A helix-borne phenylalanine is the most distinctive residue of the site examined here, which also takes in several glutamates and a proline-rich loop. The target was a bacterial addiction module antidote protein of the HigA family, and the binder was a nanobody of 112 residues. All structures and effects on binding described below came from computational prediction, and none from laboratory measurement.

Target sequence: MVRVPKYGPPTHPGEMLFEEFLEPLKMTQVELAERLGVSYPRINELIHGKRGVTPDTALRLERLFGMEAQFWLNLQLAWDLYHVSHSPSAKVIRKIKLLPGLARGVNG

Starting nanobody: EVQLVESGGGLVQAGGSLRLSCVASGISFRLYEMAWYRQPPGNERDWVATISRRKTNYADSVKGRFTVSRDNAKNTLYLQMNSLEPEDTATYYCWDMARNIWGQGTLVTVSS

Computed backbone of the complex, before any changes:
Amino acid sequence: MVRVPKYGPPTHPGEMLFEEFLEPLKMTQVELAERLGVSYPRINELIHGKRGVTPDTALRLERLFGMEAQFWLNLQLAWDLYHVSHSPSAKVIRKIKLLPGLARGVNG
Amino acid sequence: EVQLVESGGGLVQAGGSLRLSCVASGISFRLYEMAWYRQPPGNERDWVATISRRKTNYADSVKGRFTVSRDNAKNTLYLQMNSLEPEDTATYYCWDMARNIWGQGTLVTVSS
């Protein structure tokens, strides 16, 4: 029987942004939006987990905070993988068979 | 760049305890969210525990027996494993999720 990898519950990139960047720097969401050149609702929705980090947002965050865009995108990837793996789609996905002649990767 | 090295694995009898360590090294010093995974022989990696700044979470199979912690001064992540069972036999890996960096793993074998 093939085992499907289990994912642990991740931290949303918006939570990471607030707790590790905004809170310690005492930066408001309004100031962040202004410095990034984006709308306030875009920032507010990100912080509250209602919007994900896109490559555009990740690159802006890299410019402002010096933390590489891939840092933000990896957090978003983990979040998305977790929620898909705990959604109704997970049952359908688990039924997909490995193509004959291939082996599953060591990371997965 | 961060490198992760696990240690502390070995052979232990069922009911015993082990503490695993994961030492982070490199030019980046901040550990944001870290996790332990394990890969039983012939199986895929399964999540064990996650630690972030404010919270820890555990897979149901290890709750109450395993404790994740960290020492930021030593850049070290720990996994205290108590009441070990043969089903806990696996290679244990630490993972820096945001940087997508894995350690090489440390083997834990629990004999009956």

Residues are numbered sequentially along each chain, without an antibody numbering scheme. In the starting model, that phenylalanine, the target's Phe71, lay against the binder's Tyr32 in CDR1 and Ala98 in CDR3. The binder's Glu33 hydrogen-bonded to the target's Thr11, while Arg53 and Arg54 in CDR2 faced the target's Glu19, Glu20 and Glu23. Each design made one or more swaps in the working design, the best obtained up to that point, and was compared with it.

## Design 1: A98G

In the A98G variant, the predicted interaction with the target was strengthened. Ala98 in CDR3 had packed against the target's Phe71 and Leu75. Glycine gave up that packing but kept the backbone hydrogen bond to the target's Asn74, and the binder's Tyr32 and Trp102 newly reached the target's Phe21 and Gly108, respectively. Removing the methyl group may have let the loop settle more comfortably against the helix. The swap was carried forward.

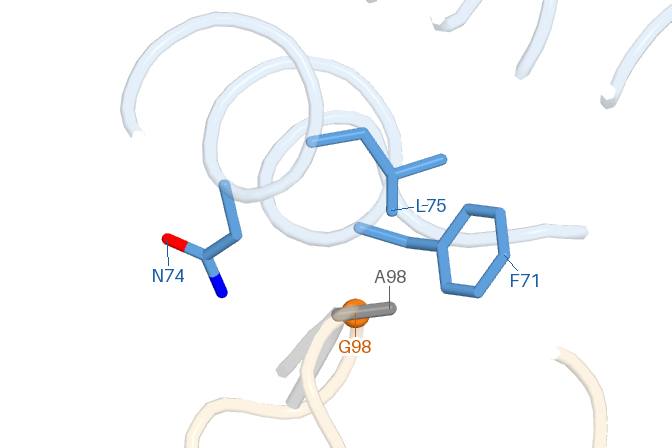
A98G beside the target's Phe71, Asn74 and Leu75, with the old side chain in gray, the new one in orange and target residues in blue. Each close-up shows one of several predicted models, with close polar atoms joined by dashes; a bond that most other predictions lack is treated as absent in the text.

## Design 2: Y32F

Our calculations indicated that Y32F was roughly neutral toward complex formation. Like tyrosine, phenylalanine at this CDR1 position packed against the target's Met16, Glu20, Phe21, Met67 and Phe71, although the binder's Trp102 lost touch with Gly108. The hydroxyl group therefore appeared dispensable on this largely hydrophobic patch. The working design kept Tyr32.

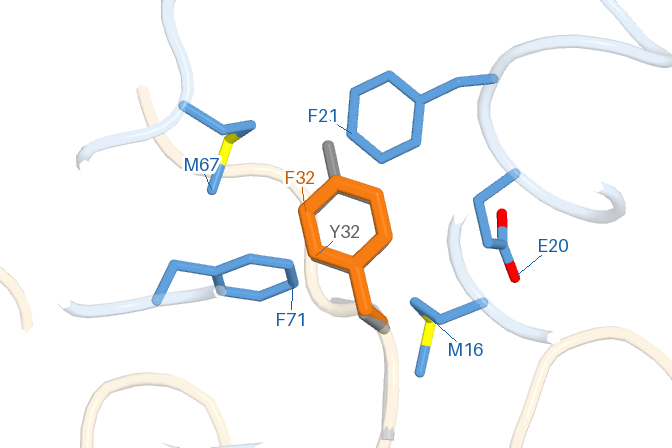
Y32F with the target's Met16, Glu20, Phe21, Met67 and Phe71.

## Design 3: Y32I

After Y32I, the binder was expected to show a large loss in affinity. No reliable binding pose emerged, so the new contacts could not be assessed. Isoleucine is hydrophobic but short and branched next to the backbone, and it probably could not span the target patch that tyrosine had covered. The swap was discarded.

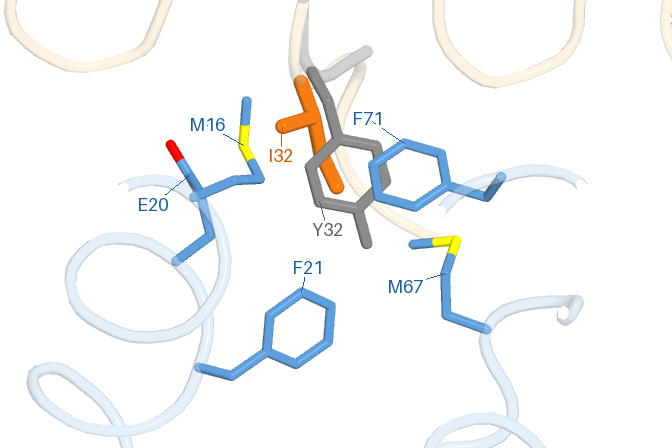
Y32I and the target patch of Met16, Glu20, Phe21, Met67 and Phe71.

## Design 4: M97V

The M97V variant seemed, in the model, to bind more strongly than the working design. Met97 in CDR3 had rested on the target's Leu75 and Ala78, whereas valine only grazed these residues and Asn74. The contacts did not explain the gain, though they suggested that close packing here was unnecessary. The working design now carried A98G/M97V.

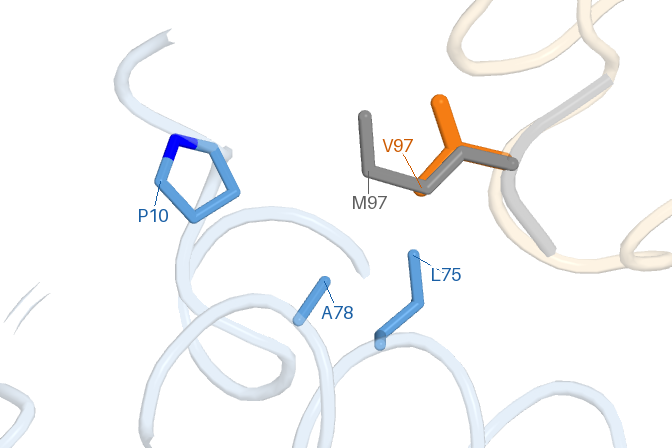
M97V near the target's Pro10, Leu75 and Ala78.

## Design 5: E33R

In the E33R variant, the computed interaction was approximately preserved. Glu33 in CDR1 had hydrogen-bonded to both the backbone and the side chain of the target's Thr11. In a shifted pose, arginine lost the backbone bond but packed on the target's Glu15 and Met16 and formed salt bridges with Glu15 and Glu19. The binder's Ser52 also gained a hydrogen bond to Glu19, while its Tyr37 lost one to the target's Gly8. Gains and losses apparently balanced, and Glu33 was retained.

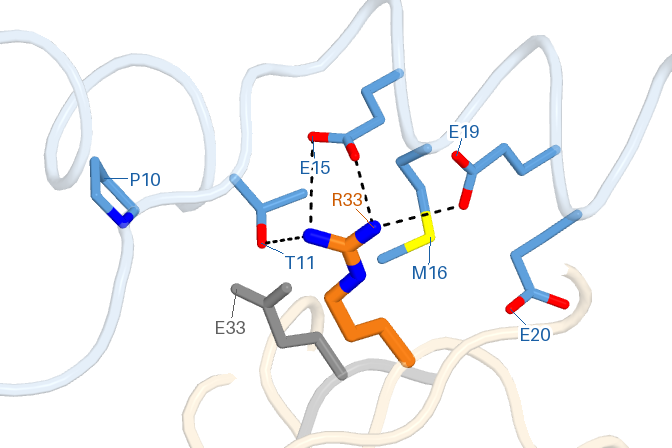
E33R with the target's Pro10, Thr11, Glu15, Met16, Glu19 and Glu20.

## Design 6: E33N

The calculations indicated that E33N disfavored complex formation. Asparagine still hydrogen-bonded to the target's Thr11 and packed on Met16, but no longer engaged the Thr11 backbone. Being shorter and neutral, it seemed to lose part of glutamate's hold without the salt bridges that had compensated in arginine. It was not adopted.

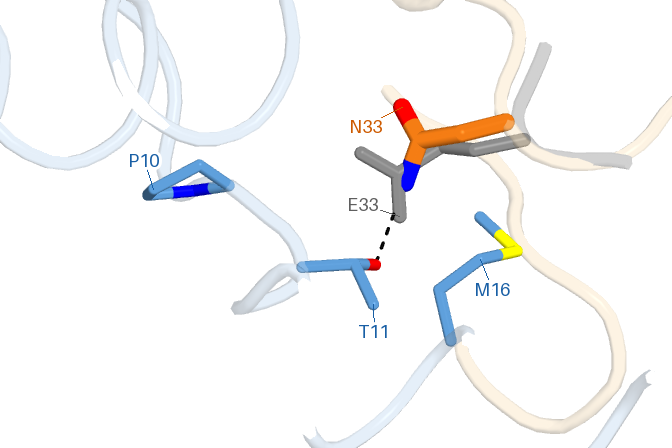
E33N beside the target's Pro10, Thr11 and Met16.

## Design 7: G98L

G98L brought a large predicted loss in affinity relative to the working design. Leucine kept the backbone hydrogen bond to the target's Asn74 and added packing on Phe71, Asn74 and Leu75, but the nanobody adopted a different pose. A bulky side chain probably could not fit where the CDR3 backbone ran so close to the helix, and the added contacts came at the expense of the original arrangement. Gly98 stayed.

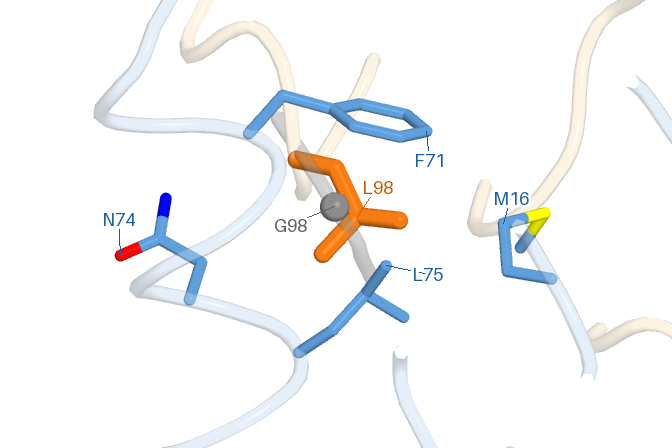
G98L with the target's Met16, Phe71, Asn74 and Leu75.

## Design 8: E33G/R99Y

The E33G/R99Y variant was predicted to bind far less strongly than the working design, and the model could not place it with confidence. Glycine removed the side chain that had bonded to the target's Thr11. Tyrosine replaced a CDR3 arginine that had only brushed the target's Met67, Phe71 and Asn74. Losing the Thr11 bonds was a plausible cause, but the swaps were not tested separately. Neither was kept.

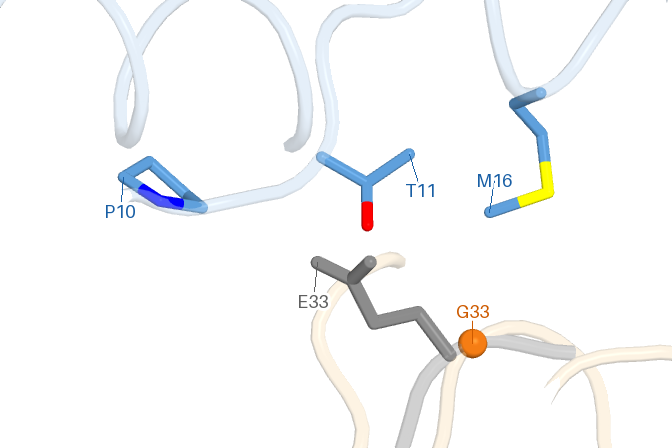
The E33G swap near the target's Pro10, Thr11 and Met16.

## Design 9: G98N

In the G98N variant, the modelled interaction was greatly weakened. Asparagine kept the bond to the target's Asn74 and added one to the Phe71 backbone, yet the pose shifted. The binder's Tyr32 came away from the target's Met16, Glu20 and Phe21, while its Leu31 moved onto Glu20 and Phe71. A polar side chain thus fared as poorly as leucine, which pointed to lack of room at position 98. The swap was rejected.

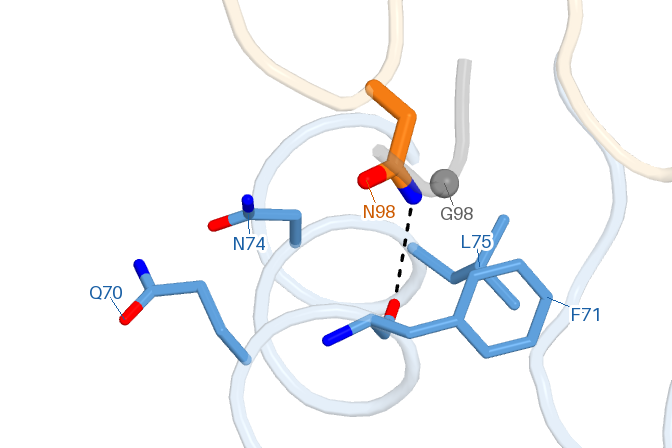
G98N beside the target's Gln70, Phe71, Asn74 and Leu75.

## Design 10: R54Y/N100V

According to our calculations, R54Y/N100V disfavored complex formation. Tyrosine in CDR2 packed on the target's Glu19 and Glu23 but could not reproduce arginine's salt bridge to Glu23. Valine in CDR3 packed on the target's Asn74, which asparagine had scarcely reached, and the binder's Tyr37 lost its bond to Gly8. The missing salt bridge may have outweighed the new packing, although neither swap was isolated. Both were set aside.

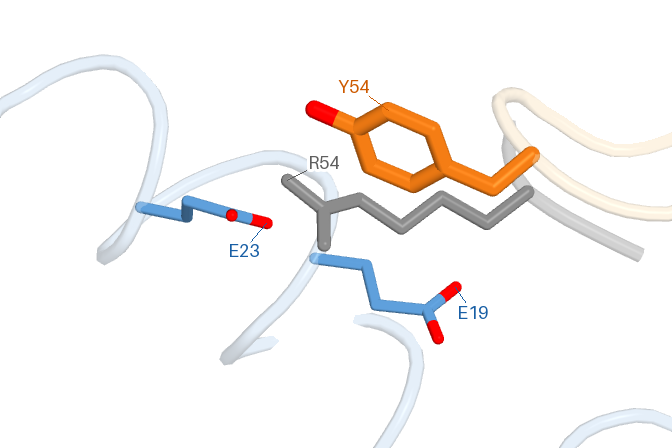
The R54Y swap with the target's Glu19 and Glu23.

## Design 11: K55I

After K55I, the binder was expected to lose affinity. Lys55 in CDR2 had formed a salt bridge with the target's Glu15, which isoleucine hardly contacted. A short, nonpolar side chain offers little to a carboxylate, so the lost charge pairing was the likely cause. The working design retained Lys55.

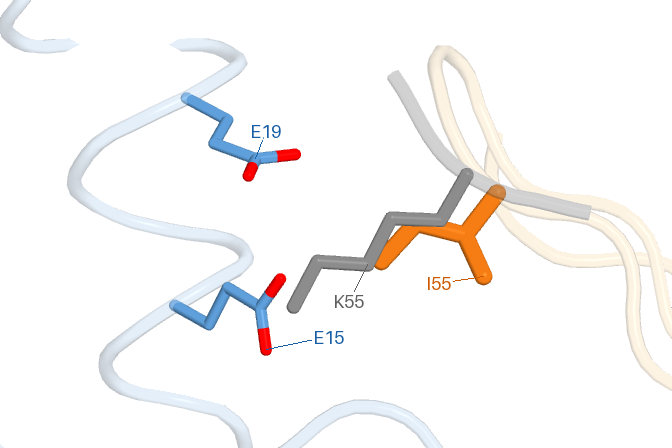
K55I near the target's Glu15 and Glu19.

## Design 12: Y32L

In the model, the Y32L variant appeared to bind less strongly than the working design. Leucine still packed on the target's Met16, Glu20 and Phe71 but lost Phe21 and Met67. It supported a pose where isoleucine had not, yet seemed too short to cover the whole patch. Tyrosine remained in place.

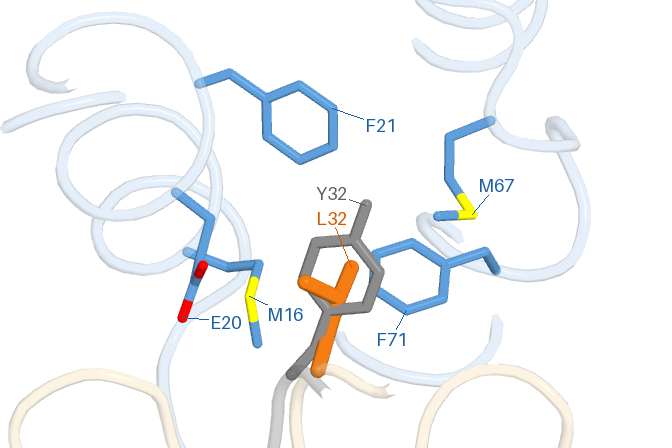
Y32L with the target's Met16, Glu20, Phe21, Met67 and Phe71.

## Design 13: E33L

In the E33L variant, the predicted interaction was weakened. Leucine packed against the target's Thr11 and Leu75, but its side chain could make none of glutamate's hydrogen bonds. Nonpolar contact appeared to be a poor substitute for satisfying the polar groups of Thr11, and the swap was dropped.

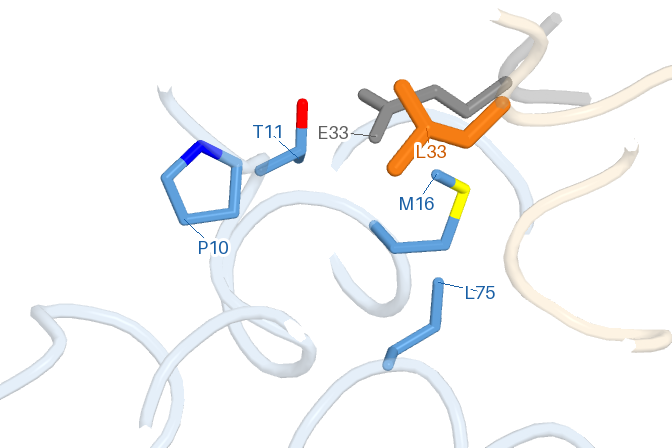
E33L beside the target's Pro10, Thr11, Met16 and Leu75.

## Design 14: R53K/R54K

Our calculations indicated that R53K/R54K favored complex formation. Lys53 kept the hydrogen bond to the backbone of the target's Glu19 and the packing on Glu20, and added packing on Glu19. Lys54 reproduced arginine's packing on Glu19 and salt bridge to Glu23, while the binder's Tyr37 lost its bond to Gly8.

Lysine's slimmer tip may have fitted this acidic helix better while preserving the charge. The contacts changed too little to establish this, however, and neither swap could be credited alone. Both joined the working design.

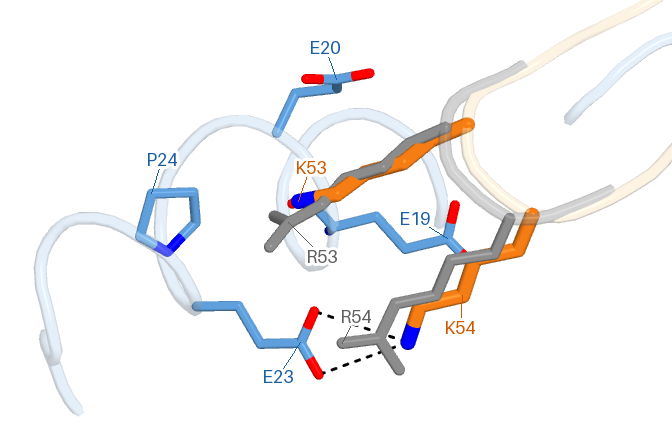
R53K/R54K with the target's Glu19, Glu20, Glu23 and Pro24.

## Design 15: K53F/G98F

After K53F/G98F, the binder showed a large loss in computed affinity. In a different pose, Phe53 lay across the target's Thr11, Glu15, Met16, Glu19 and Glu20 without lysine's bond to the Glu19 backbone. Phe98 packed on the target's Asn74 and Leu75 but lost the backbone bond to Asn74. Earlier designs suggested that bulk at position 98 could suffice for such a loss, leaving the effect of K53F unknown. Neither swap was retained.

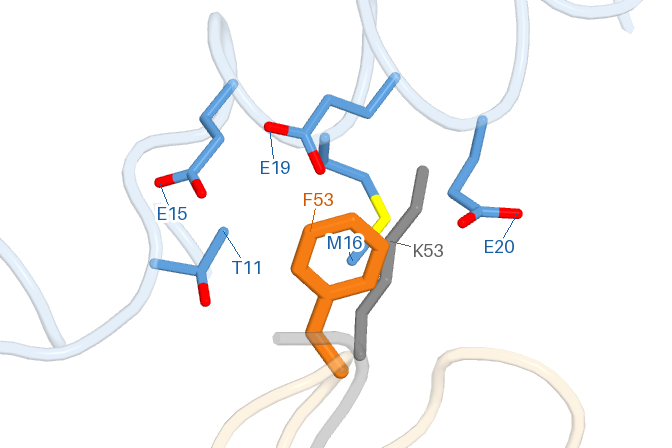
The K53F swap with the target's Thr11, Glu15, Met16, Glu19 and Glu20, showing the old binder laid onto the new pose.

## Design 16: R30M

The R30M variant was predicted to bind less strongly than the working design. Arg30 in CDR1 had formed a salt bridge with the target's Glu20, whereas methionine made no consistent contact with the target. Since methionine is also long and flexible, the positive charge was probably what mattered. Arg30 was kept.

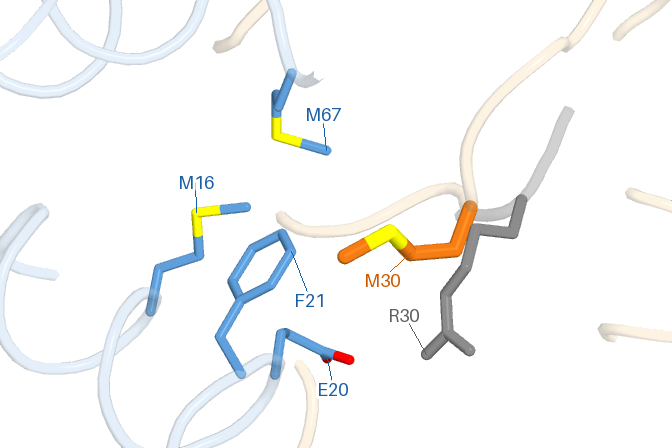
R30M near the target's Met16, Glu20, Phe21 and Met67.

## Design 17: Y32L

In the Y32L variant, now built on the working design containing R53K/R54K, the modelled interaction was again weakened. Leucine once more fell short of the target's Phe21 and Met67. The binder's Phe29 took up packing on Phe21, and its Arg30 bonded to the Glu20 backbone, but these gains apparently did not replace the tyrosine ring. The swap was discarded.

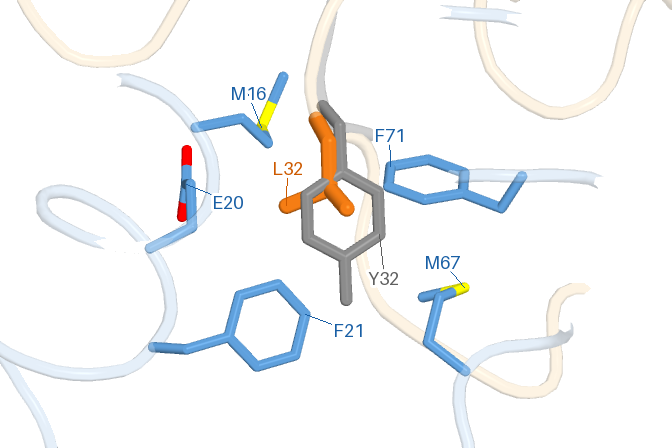
Y32L among the target's Met16, Glu20, Phe21, Met67 and Phe71.

## Design 18: K53L/G98L

The calculations indicated that K53L/G98L strongly disfavored complex formation. Leu53 packed on the target's Glu15, Met16 and Glu20, and Leu98 on Asn74 and Leu75, but the hydrogen bonds from these positions to Glu19 and Asn74 disappeared. As the pose shifted, the binder's Leu31 took over from Tyr32 on Met16 and Glu20, and Arg30 lost its salt bridge. G98L alone had already caused a large predicted loss, so K53L could not be judged. The working design was unchanged.

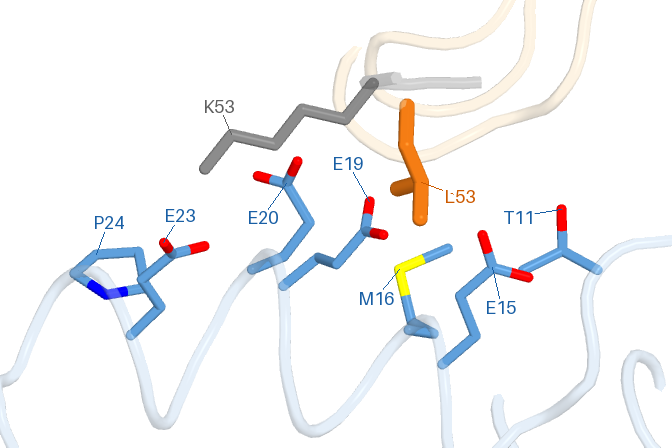
The K53L swap with the target's Thr11, Glu15, Met16, Glu19, Glu20, Glu23 and Pro24.

## Design 19: Y32M/K54H

After Y32M/K54H, the binder was expected to have about the same affinity as the working design. Met32 packed on the target's Glu20, Phe21, Met67 and Phe71 but lost Met16, which the binder's Glu33 now contacted. His54 stayed on the target's Glu19 and exchanged the Glu23 salt bridge for a hydrogen bond, while the binder's Arg30 gained a bond to the Glu20 backbone. Methionine's length and histidine's polarity may have preserved the essentials, although opposing effects could also have cancelled. The pair was not adopted.

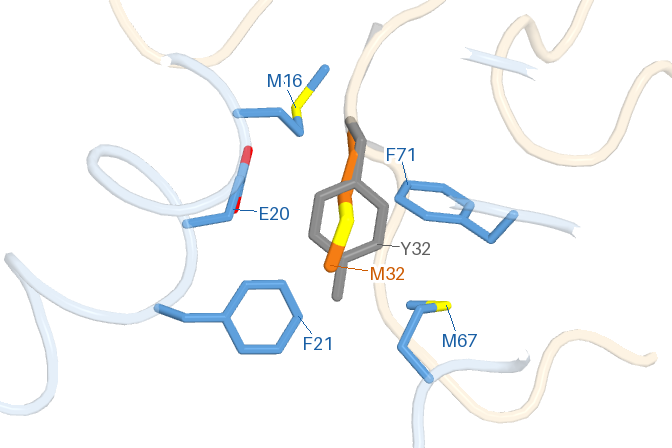
The Y32M swap with the target's Met16, Glu20, Phe21, Met67 and Phe71.

## The resulting complex

The best design overall was design 14, which carried R53K/R54K/M97V/A98G. It was predicted to bind far better than the starting nanobody, with moderate confidence in the modelled interface.

Final nanobody: EVQLVESGGGLVQAGGSLRLSCVASGISFRLYEMAWYRQPPGNERDWVATISKKKTNYADSVKGRFTVSRDNAKNTLYLQMNSLEPEDTATYYCWDVGRNIWGQGTLVTVSS

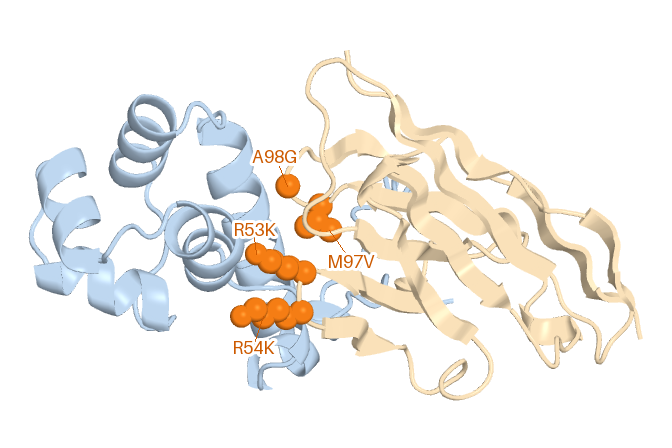
The whole final complex, with the target in pale blue, the binder in pale orange and side chains that differ from the start as orange spheres.

The binder's framework also contributed to this interface. Trp47 lay along the target's Tyr7, Gly8 and Pro9 and formed a backbone hydrogen bond with Lys6. Asp46 paired with the target's Arg3, Glu44 packed on Pro5, and Arg45 engaged Asn107 and Gly108. These positions were never varied, so their importance remained untested.

The predictions favored glycine at binder position 98, allowing the backbone to bond to the target's Asn74 without a side chain crowding the helix, and preferred valine to methionine at position 97. At position 32, they favored an aromatic ring broad enough to reach the target's Phe21 and Met67 as well as Phe71, with methionine a possible alternative. Position 33 suited a long, charged side chain, either glutamate bonded to the target's Thr11 or arginine reaching the nearby glutamates. Opposite the target's Glu15, Glu19, Glu20 and Glu23, the models favored basic residues: arginine at 30 and lysine at 53, 54 and 55.

The changes to avoid, on these predictions, were bulk at position 98, short branched side chains at 32, loss of the Thr11 hydrogen bonds at 33, and nonpolar replacements for the salt bridges at 30 and 55. Added contact was of little predicted value when it displaced the nanobody from this arrangement.